# Mutating a nanobody against ABC-three component system middle component 7

The starting design is a nanobody that lies against a mostly helical surface of its target, ABC-three component system middle component 7 from Streptococcaceae.

Target sequence: MKLPSKLISYNESIFPKALSIIELINNGTNKVIEVYIKSNMESTDFIDALCFLFAINKIQLNEDGVLKNVN

Starting nanobody: QVQLVESGGGLVQAGGSLRLSCAASGYTSSITSMGWFRQAPGKEREGVAAMSVRTGITLYADSVKGRFTISRDKGKNTVYLQMDSLKPEDTATYYCAAWELTSGGSYVSHWGQGTQVTVSS

Predicted structure:
Amino acid sequence: MKLPSKLISYNESIFPKALSIIELINNGTNKVIEVYIKSNMESTDFIDALCFLFAINKIQLNEDGVLKNVN
Amino acid sequence: QVQLVESGGGLVQAGGSLRLSCAASGYTSSITSMGWFRQAPGKEREGVAAMSVRTGITLYADSVKGRFTISRDKGKNTVYLQMDSLKPEDTATYYCAAWELTSGGSYVSHWGQGTQVTVSS
């Protein structure tokens, strides 16, 4: 699977992985490191899902490593 | 085994609307999310929209935000894609997908056969 823009190809399971990250953020886990740990994802899968969420403008990251769901 | 059946595709003029349906049947208790992908001739399959079955959280590709809406029927494993303000660029085969989370933490994907959407200018 690819995003329609200039982004790198993502696998077919990008959606469920990205959704699980948003659920963690909505439940109050918003430090990137803690989201990674609680996600139980392989690091490459986590990075891909995070990058996908950034690419579609679903999340923002501040200077303190805090993720925000920007809907 | 999970089976997915799409319906609702067709031919529509630019600016028009279509509503796609995807019904999941079989052993559906472990499905955590459902979504839509599309593939135009000569292009790679791309994600369109997805929804968590448990939480209702949605994701959309930038190209469809504000025009497409994913929703589900409460109490059923049926997901819909309302497609408004259709453009010729939306012409593609649309595939329903569903994902199960295994006990090992991996996702298993299930796919429908696809339904054709053609948007004429």

Residues are numbered sequentially along each chain, not by an antibody scheme. The binder's Phe37, Ala50 and Trp99 gather around target Phe15. In CDR2, Thr55, Ile57 and Leu59 cover a patch that includes target Leu19, Ile22 and Glu23, while in CDR3, Tyr107 rests on target Pro16 and Lys17. Binder Ser109 and Trp111 hydrogen-bond to target Glu12, and binder Asp62 and Lys65 meet target Ile56. All structures and effects on binding here are computed estimates, untested by experiment.

1. Binder Ser33, in CDR1, only grazes target Pro16 and Leu19. What does Ser33Phe do? The modelled interface deteriorates, so the starting design remains the baseline. The ring packs against both residues, but binder Trp99 loses target Phe15 and binder Tyr107 loses target Lys17. The added bulk probably displaces these neighbours.

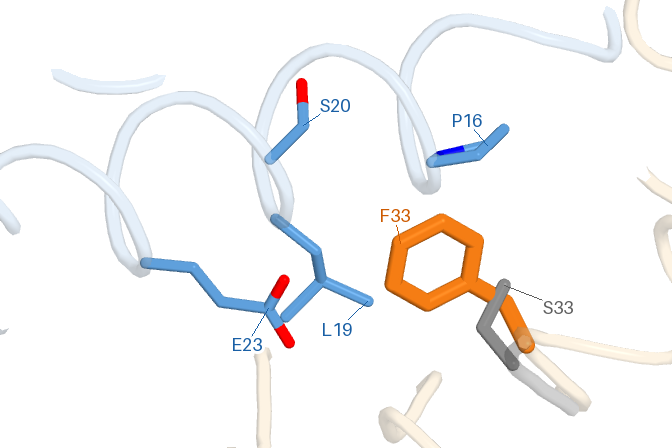
Ser33Phe beside target Pro16, Leu19, Ser20 and Glu23, with the old side chain gray, the new one orange and target residues blue. Dashes in these pictures mark polar contacts in a single prediction; the text goes by what most predictions agree on, which may be fewer bonds.

2. How does Ser33Ile/Tyr107Leu/Ser109Thr fare, changing that same serine, the ring on target Pro16 and Lys17, and a hydrogen-bond partner of target Glu12? It gives a predicted loss and is set aside. The variant cannot be placed reliably on the target, so no contact or single mutation can be blamed.

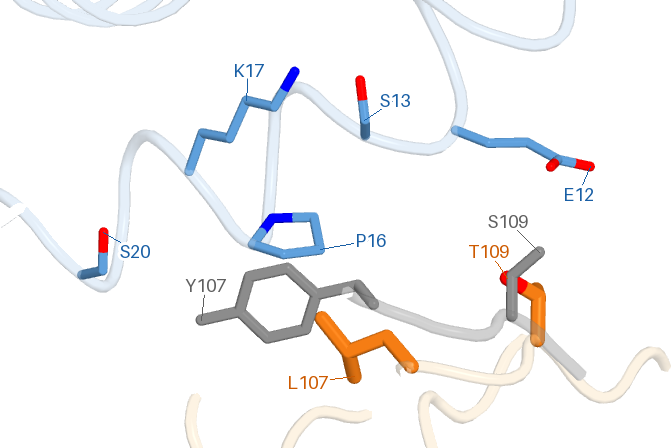
Tyr107Leu and Ser109Thr with target Glu12, Ser13, Pro16, Lys17 and Ser20.

3. Binder Ser52 brushes target Leu19, binder Ile57 covers target Leu19, Ile22 and Glu23, and binder Leu59 sits among target Ala18, Leu19, Ile56 and Lys58. What follows from Ser52Asp/Ile57Met/Leu59Tyr? A large predicted loss follows, with no dependable pose. A new charge and a bulky ring may suit this largely nonpolar patch poorly, though their effects are not separated.

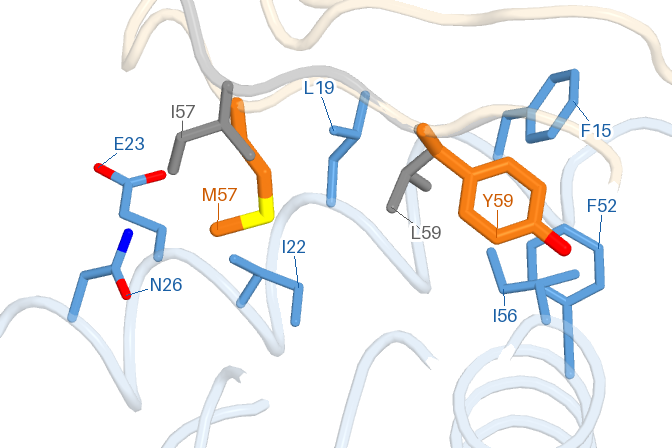
Leu59Tyr and Ile57Met laid onto the earlier pose, near target Phe15, Leu19, Ile22, Glu23 and Ile56.

4. What happens when Ser109Gly removes a hydroxyl from the residue hydrogen-bonded to target Glu12? The modelled interface is essentially unchanged in quality, and the baseline stands. Glycine makes no lasting target contact, which suggests that the bond contributes little.

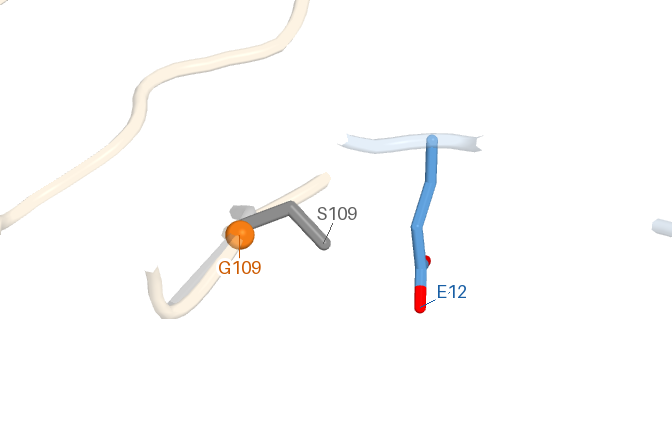
Ser109Gly beside target Glu12.

5. What does Leu59Phe do on its own, among target Ala18, Leu19, Ile56 and Lys58? The modelled interface deteriorates sharply, and leucine stays. No trustworthy pose emerges. Both variants with an aromatic residue here fare badly, so the site may fit a branched aliphatic chain better than a wide, rigid ring.

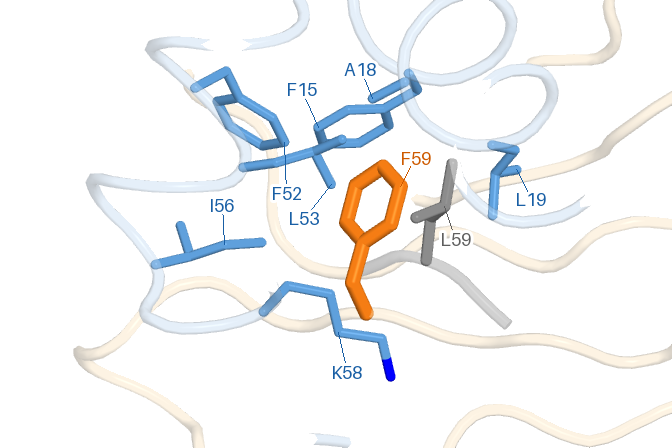
Leu59Phe among target Phe15, Ala18, Leu19, Phe52, Leu53, Ile56 and Lys58.

6. Binder Ser33 grazes target Pro16 and Leu19, binder Ile57 lies on target Leu19, Ile22 and Glu23, and Gly104 in CDR3 has no regular partner. What comes of Ser33Ala/Ile57Asn/Gly104Asp? The result is a predicted gain, and all three mutations enter the baseline. Asn57 still packs against target Ile22 and adds a hydrogen bond to target Asn26. Binder Ala33 touches as lightly as serine, and Asp104 makes no stable contact. The amide's new bond is a plausible cause, but no mutation is tested alone.

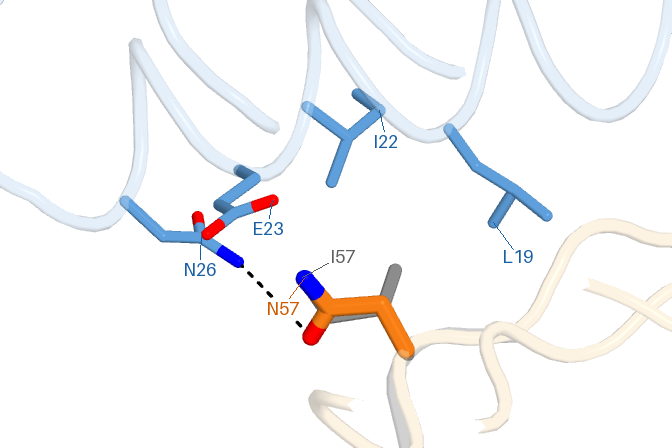
Ile57Asn with target Leu19, Ile22, Glu23 and Asn26.

7. Binder Ser52 makes only glancing contact with target Leu19. How does Ser52Ala compare? It brings a predicted loss, so serine is kept. Alanine actually packs against that leucine, and the contacts therefore do not explain the result. The hydroxyl may help to organize CDR2.

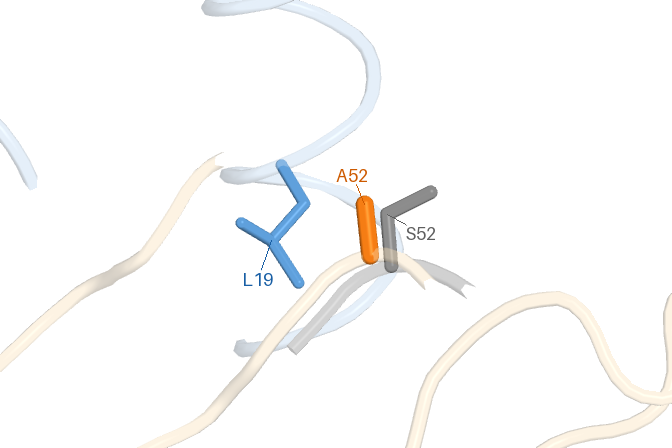
Ser52Ala beside target Leu19.

8. Binder Trp99, in CDR3, lies against target Glu12, Phe15 and Pro16 and hydrogen-bonds to the Glu12 backbone. What is the effect of Trp99His? The predicted loss is large, and the baseline holds. Histidine retains only target Pro16, probably because its smaller ring cannot span the surface that the indole covers.

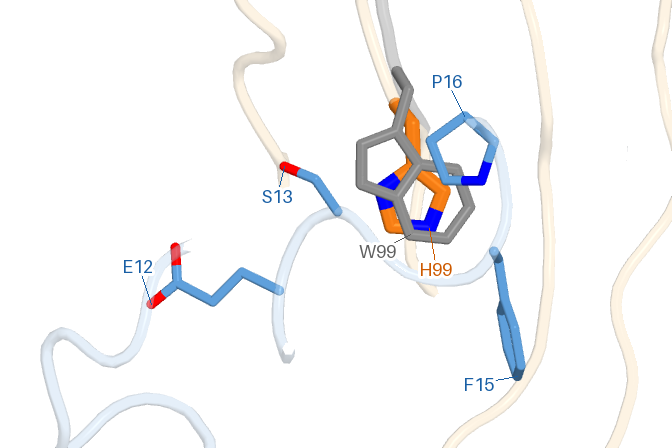
Trp99His with target Glu12, Ser13, Phe15 and Pro16.

9. Binder Ala50, in CDR2, rests on target Phe15. What does Ala50Val change? The modelled interface deteriorates, and alanine remains. Valine reaches target Leu19 as well as Phe15, but binder Leu59 loses its own contact with that phenylalanine. The branched side chain seems to crowd an already fitted cluster.

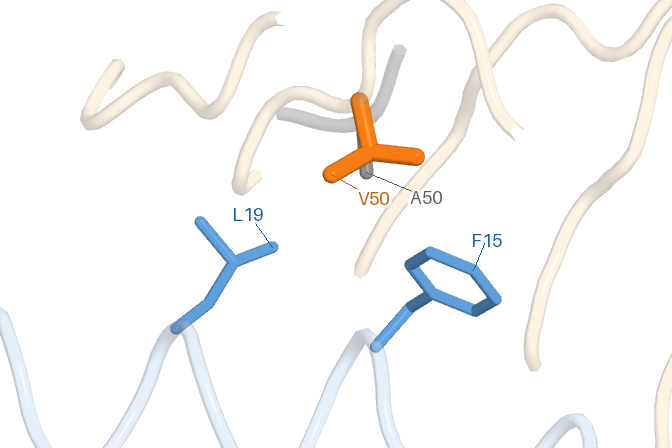
Ala50Val beside target Phe15 and Leu19.

10. In CDR2, Ser52 skims target Leu19, Arg54 forms a salt bridge with target Glu23, and Asn57 engages target Ile22 and Asn26. Where does Ser52Thr/Arg54Lys/Asn57Gly lead? It leads to a large predicted loss and is dropped. Thr52 packs against target Leu19, but Lys54 scarcely reaches target Glu23 and Gly57 only brushes the leucine. Binder Leu59 also loses target Ala18, and binder Asp62 loses its packing with target Ile56. The missing polar bonds and looser packing may both contribute.

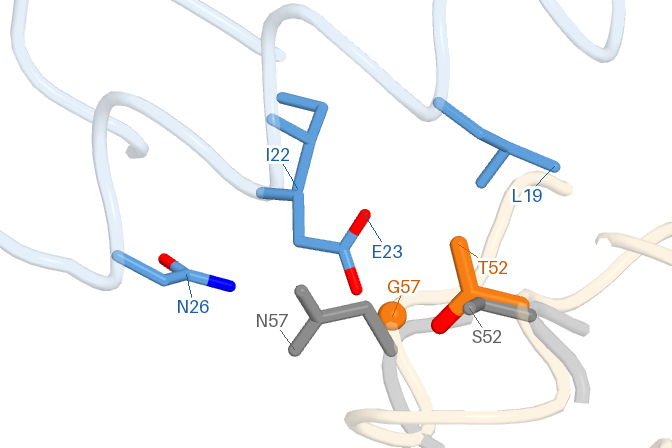
Asn57Gly and Ser52Thr with target Leu19, Ile22, Glu23 and Asn26.

11. Binder Thr55 leans on target Glu23, binder Tyr107 covers target Ser13, Pro16 and Lys17, and binder Ser109 now just grazes target Glu12. What about Thr55Ala/Tyr107Leu/Ser109Lys? The modelled interface deteriorates greatly, leaving the baseline in place. There is no reliable pose to interpret. Both variants containing Tyr107Leu lose ground, which hints that the ring matters, although each carries other mutations.

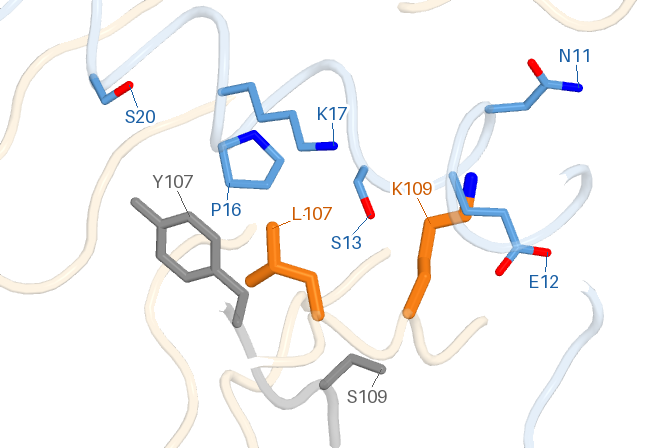
Tyr107Leu and Ser109Lys with target Asn11, Glu12, Ser13, Pro16, Lys17 and Ser20.

12. What does Tyr107Asp do alone, putting a carboxylate where the ring meets target Ser13, Pro16 and Lys17? It causes a large predicted loss, and tyrosine stays. The binder's placement becomes uncertain. Any attraction to the target lysine apparently cannot replace a broad aromatic face against the proline.

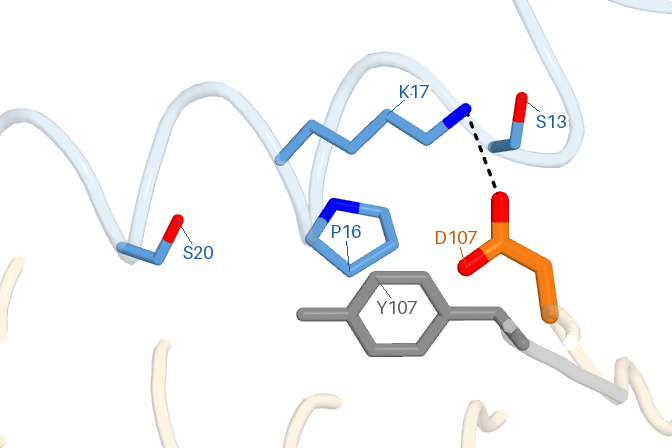
Tyr107Asp with target Ser13, Pro16, Lys17 and Ser20.

13. Binder Glu100, in CDR3, has no persistent contact with the target. How does Glu100Pro fare? The modelled interface improves, and this variant becomes the baseline. Proline has no regular target partner either, but the pose shifts, and binder Ser52, Thr55 and Asn57 all gain hydrogen bonds to target Glu23. In exchange, binder Leu59 leaves target Lys58, and binder Trp99 gives up target Phe15 and its bond to the Glu12 backbone. Proline may act by restricting the loop's shape, or by removing a negative charge.

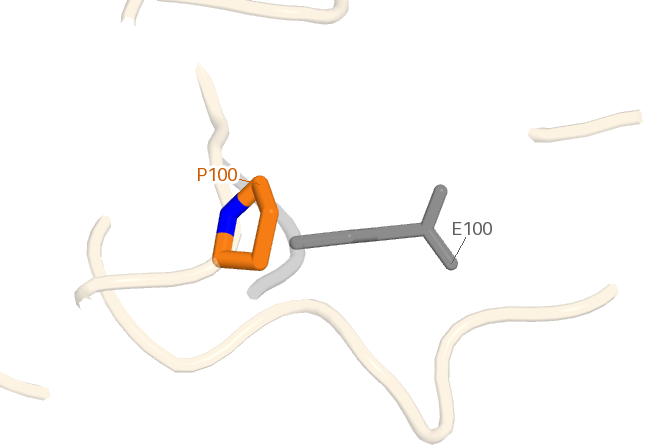
Glu100Pro, with the old binder laid onto the new pose and no target residue near enough to draw.

14. Binder Ser106, also in CDR3, lightly touches target Pro16. What results from Ser106Gly? There is a predicted gain, and glycine is carried forward. Its own contact stays slight, but the backbone of binder Gly105 now hydrogen-bonds to target Ser20, while binder Leu101 leaves target Glu23. Glycine's backbone freedom probably lets the loop settle against the helix.

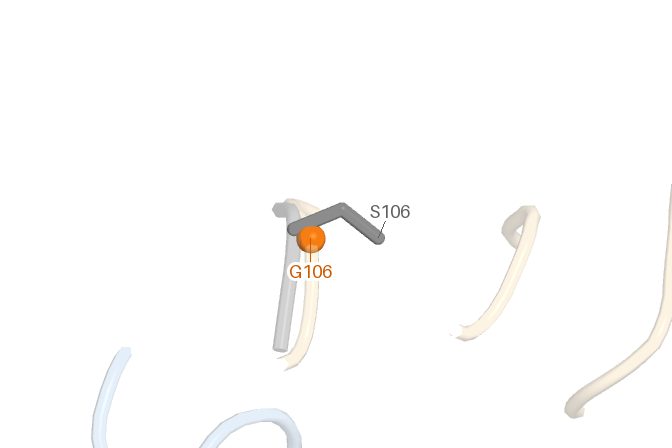
Ser106Gly, with no target residue near enough to draw.

15. With binder Gly106 only skimming target Pro16, what does Gly106Asp do? The modelled interface deteriorates, so glycine stays. Aspartate packs against target Lys17, and binder Leu101 regains target Glu23. However, binder Ser103 loses its hydrogen bonds to target Ser20 and to the backbones of target Lys38 and Ser39. A side chain at position 106 seems to disfavor the loop's best-fitting shape.

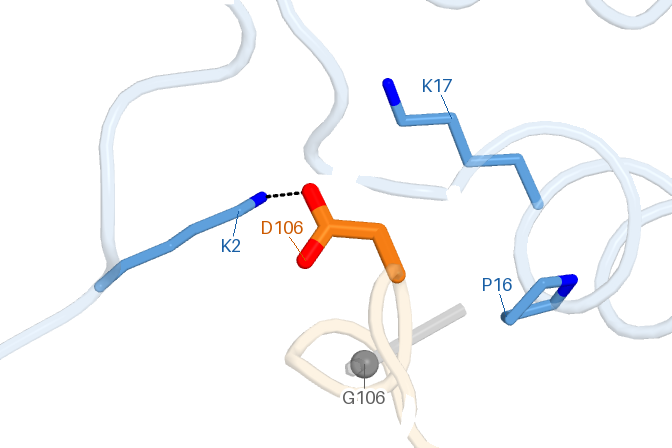
Gly106Asp with target Lys2, Pro16 and Lys17.

16. Binder Asn57 packs against target Ile22 and Asn26 and hydrogen-bonds to target Glu23 and Asn26. Binder Asp104 pairs backbone to backbone with target Ser39, and binder Gly106 grazes target Pro16. What happens when Asn57Ile/Asp104Gly/Gly106Ser restores their starting residues? The outcome is a predicted loss, and the baseline is retained. Ile57 keeps the packing without the hydrogen bonds, Gly104 keeps the backbone pairing, and Ser106 presses on target Pro16. Binder Arg54 regains its salt bridge to target Glu23, but binder Ser103 again loses its bonds to target Ser20, Lys38 and Ser39. Positions 57 and 106 are the likelier causes, though their shares are unknown.

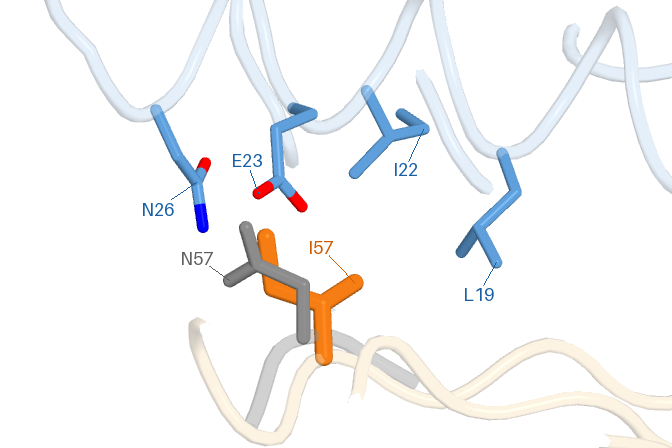
Asn57Ile with target Leu19, Ile22, Glu23 and Asn26.

The best design overall is variant 14, which carries Ser33Ala/Ile57Asn/Glu100Pro/Gly104Asp/Ser106Gly. It shows a large predicted gain over the start, and its interface is modelled with confidence.

Final nanobody: QVQLVESGGGLVQAGGSLRLSCAASGYTSSITAMGWFRQAPGKEREGVAAMSVRTGNTLYADSVKGRFTISRDKGKNTVYLQMDSLKPEDTATYYCAAWPLTSDGGYVSHWGQGTQVTVSS

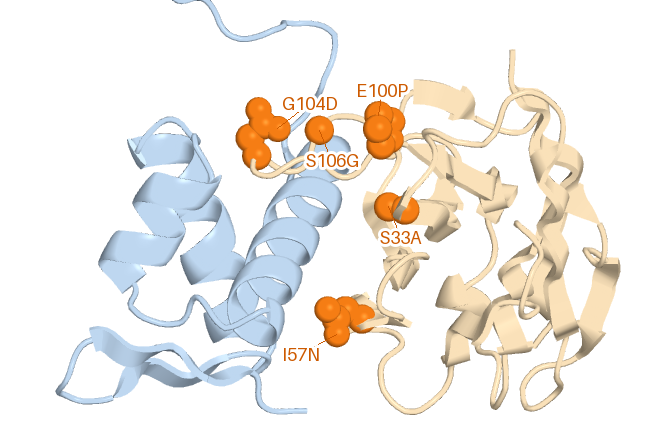
The final complex, with the target pale blue, the binder pale orange and side chains that differ from the start as orange spheres.

The predictions favor a closely fitted nonpolar centre with polar bonds around it. Target Phe15 and its neighbours suit a small alanine at binder position 50 and leucine at 59. Large aromatics are preferred at binder 99 and 107, which finally rest on target Pro16 and Ile8, respectively. Short polar side chains at binder 52, 55 and 57 hydrogen-bond to target Glu23, with asparagine also reaching target Asn26. From the framework, Phe37, Arg45 and Trp111 surround target Glu12.

In CDR3, the predictions favor proline at 100 and glycine at 106, apparently for loop shape, with binder residues 103 to 105 bonding to target Ser20, Lys38 and Ser39 largely through backbone atoms. They disfavor extra bulk at binder 33 and 50, aromatic rings at 59, alanine at 52, smaller replacements at 99 and 107, and serine or aspartate at 106. A new contact at the mutated position is a poor guide here, because it often comes at a neighbour's expense.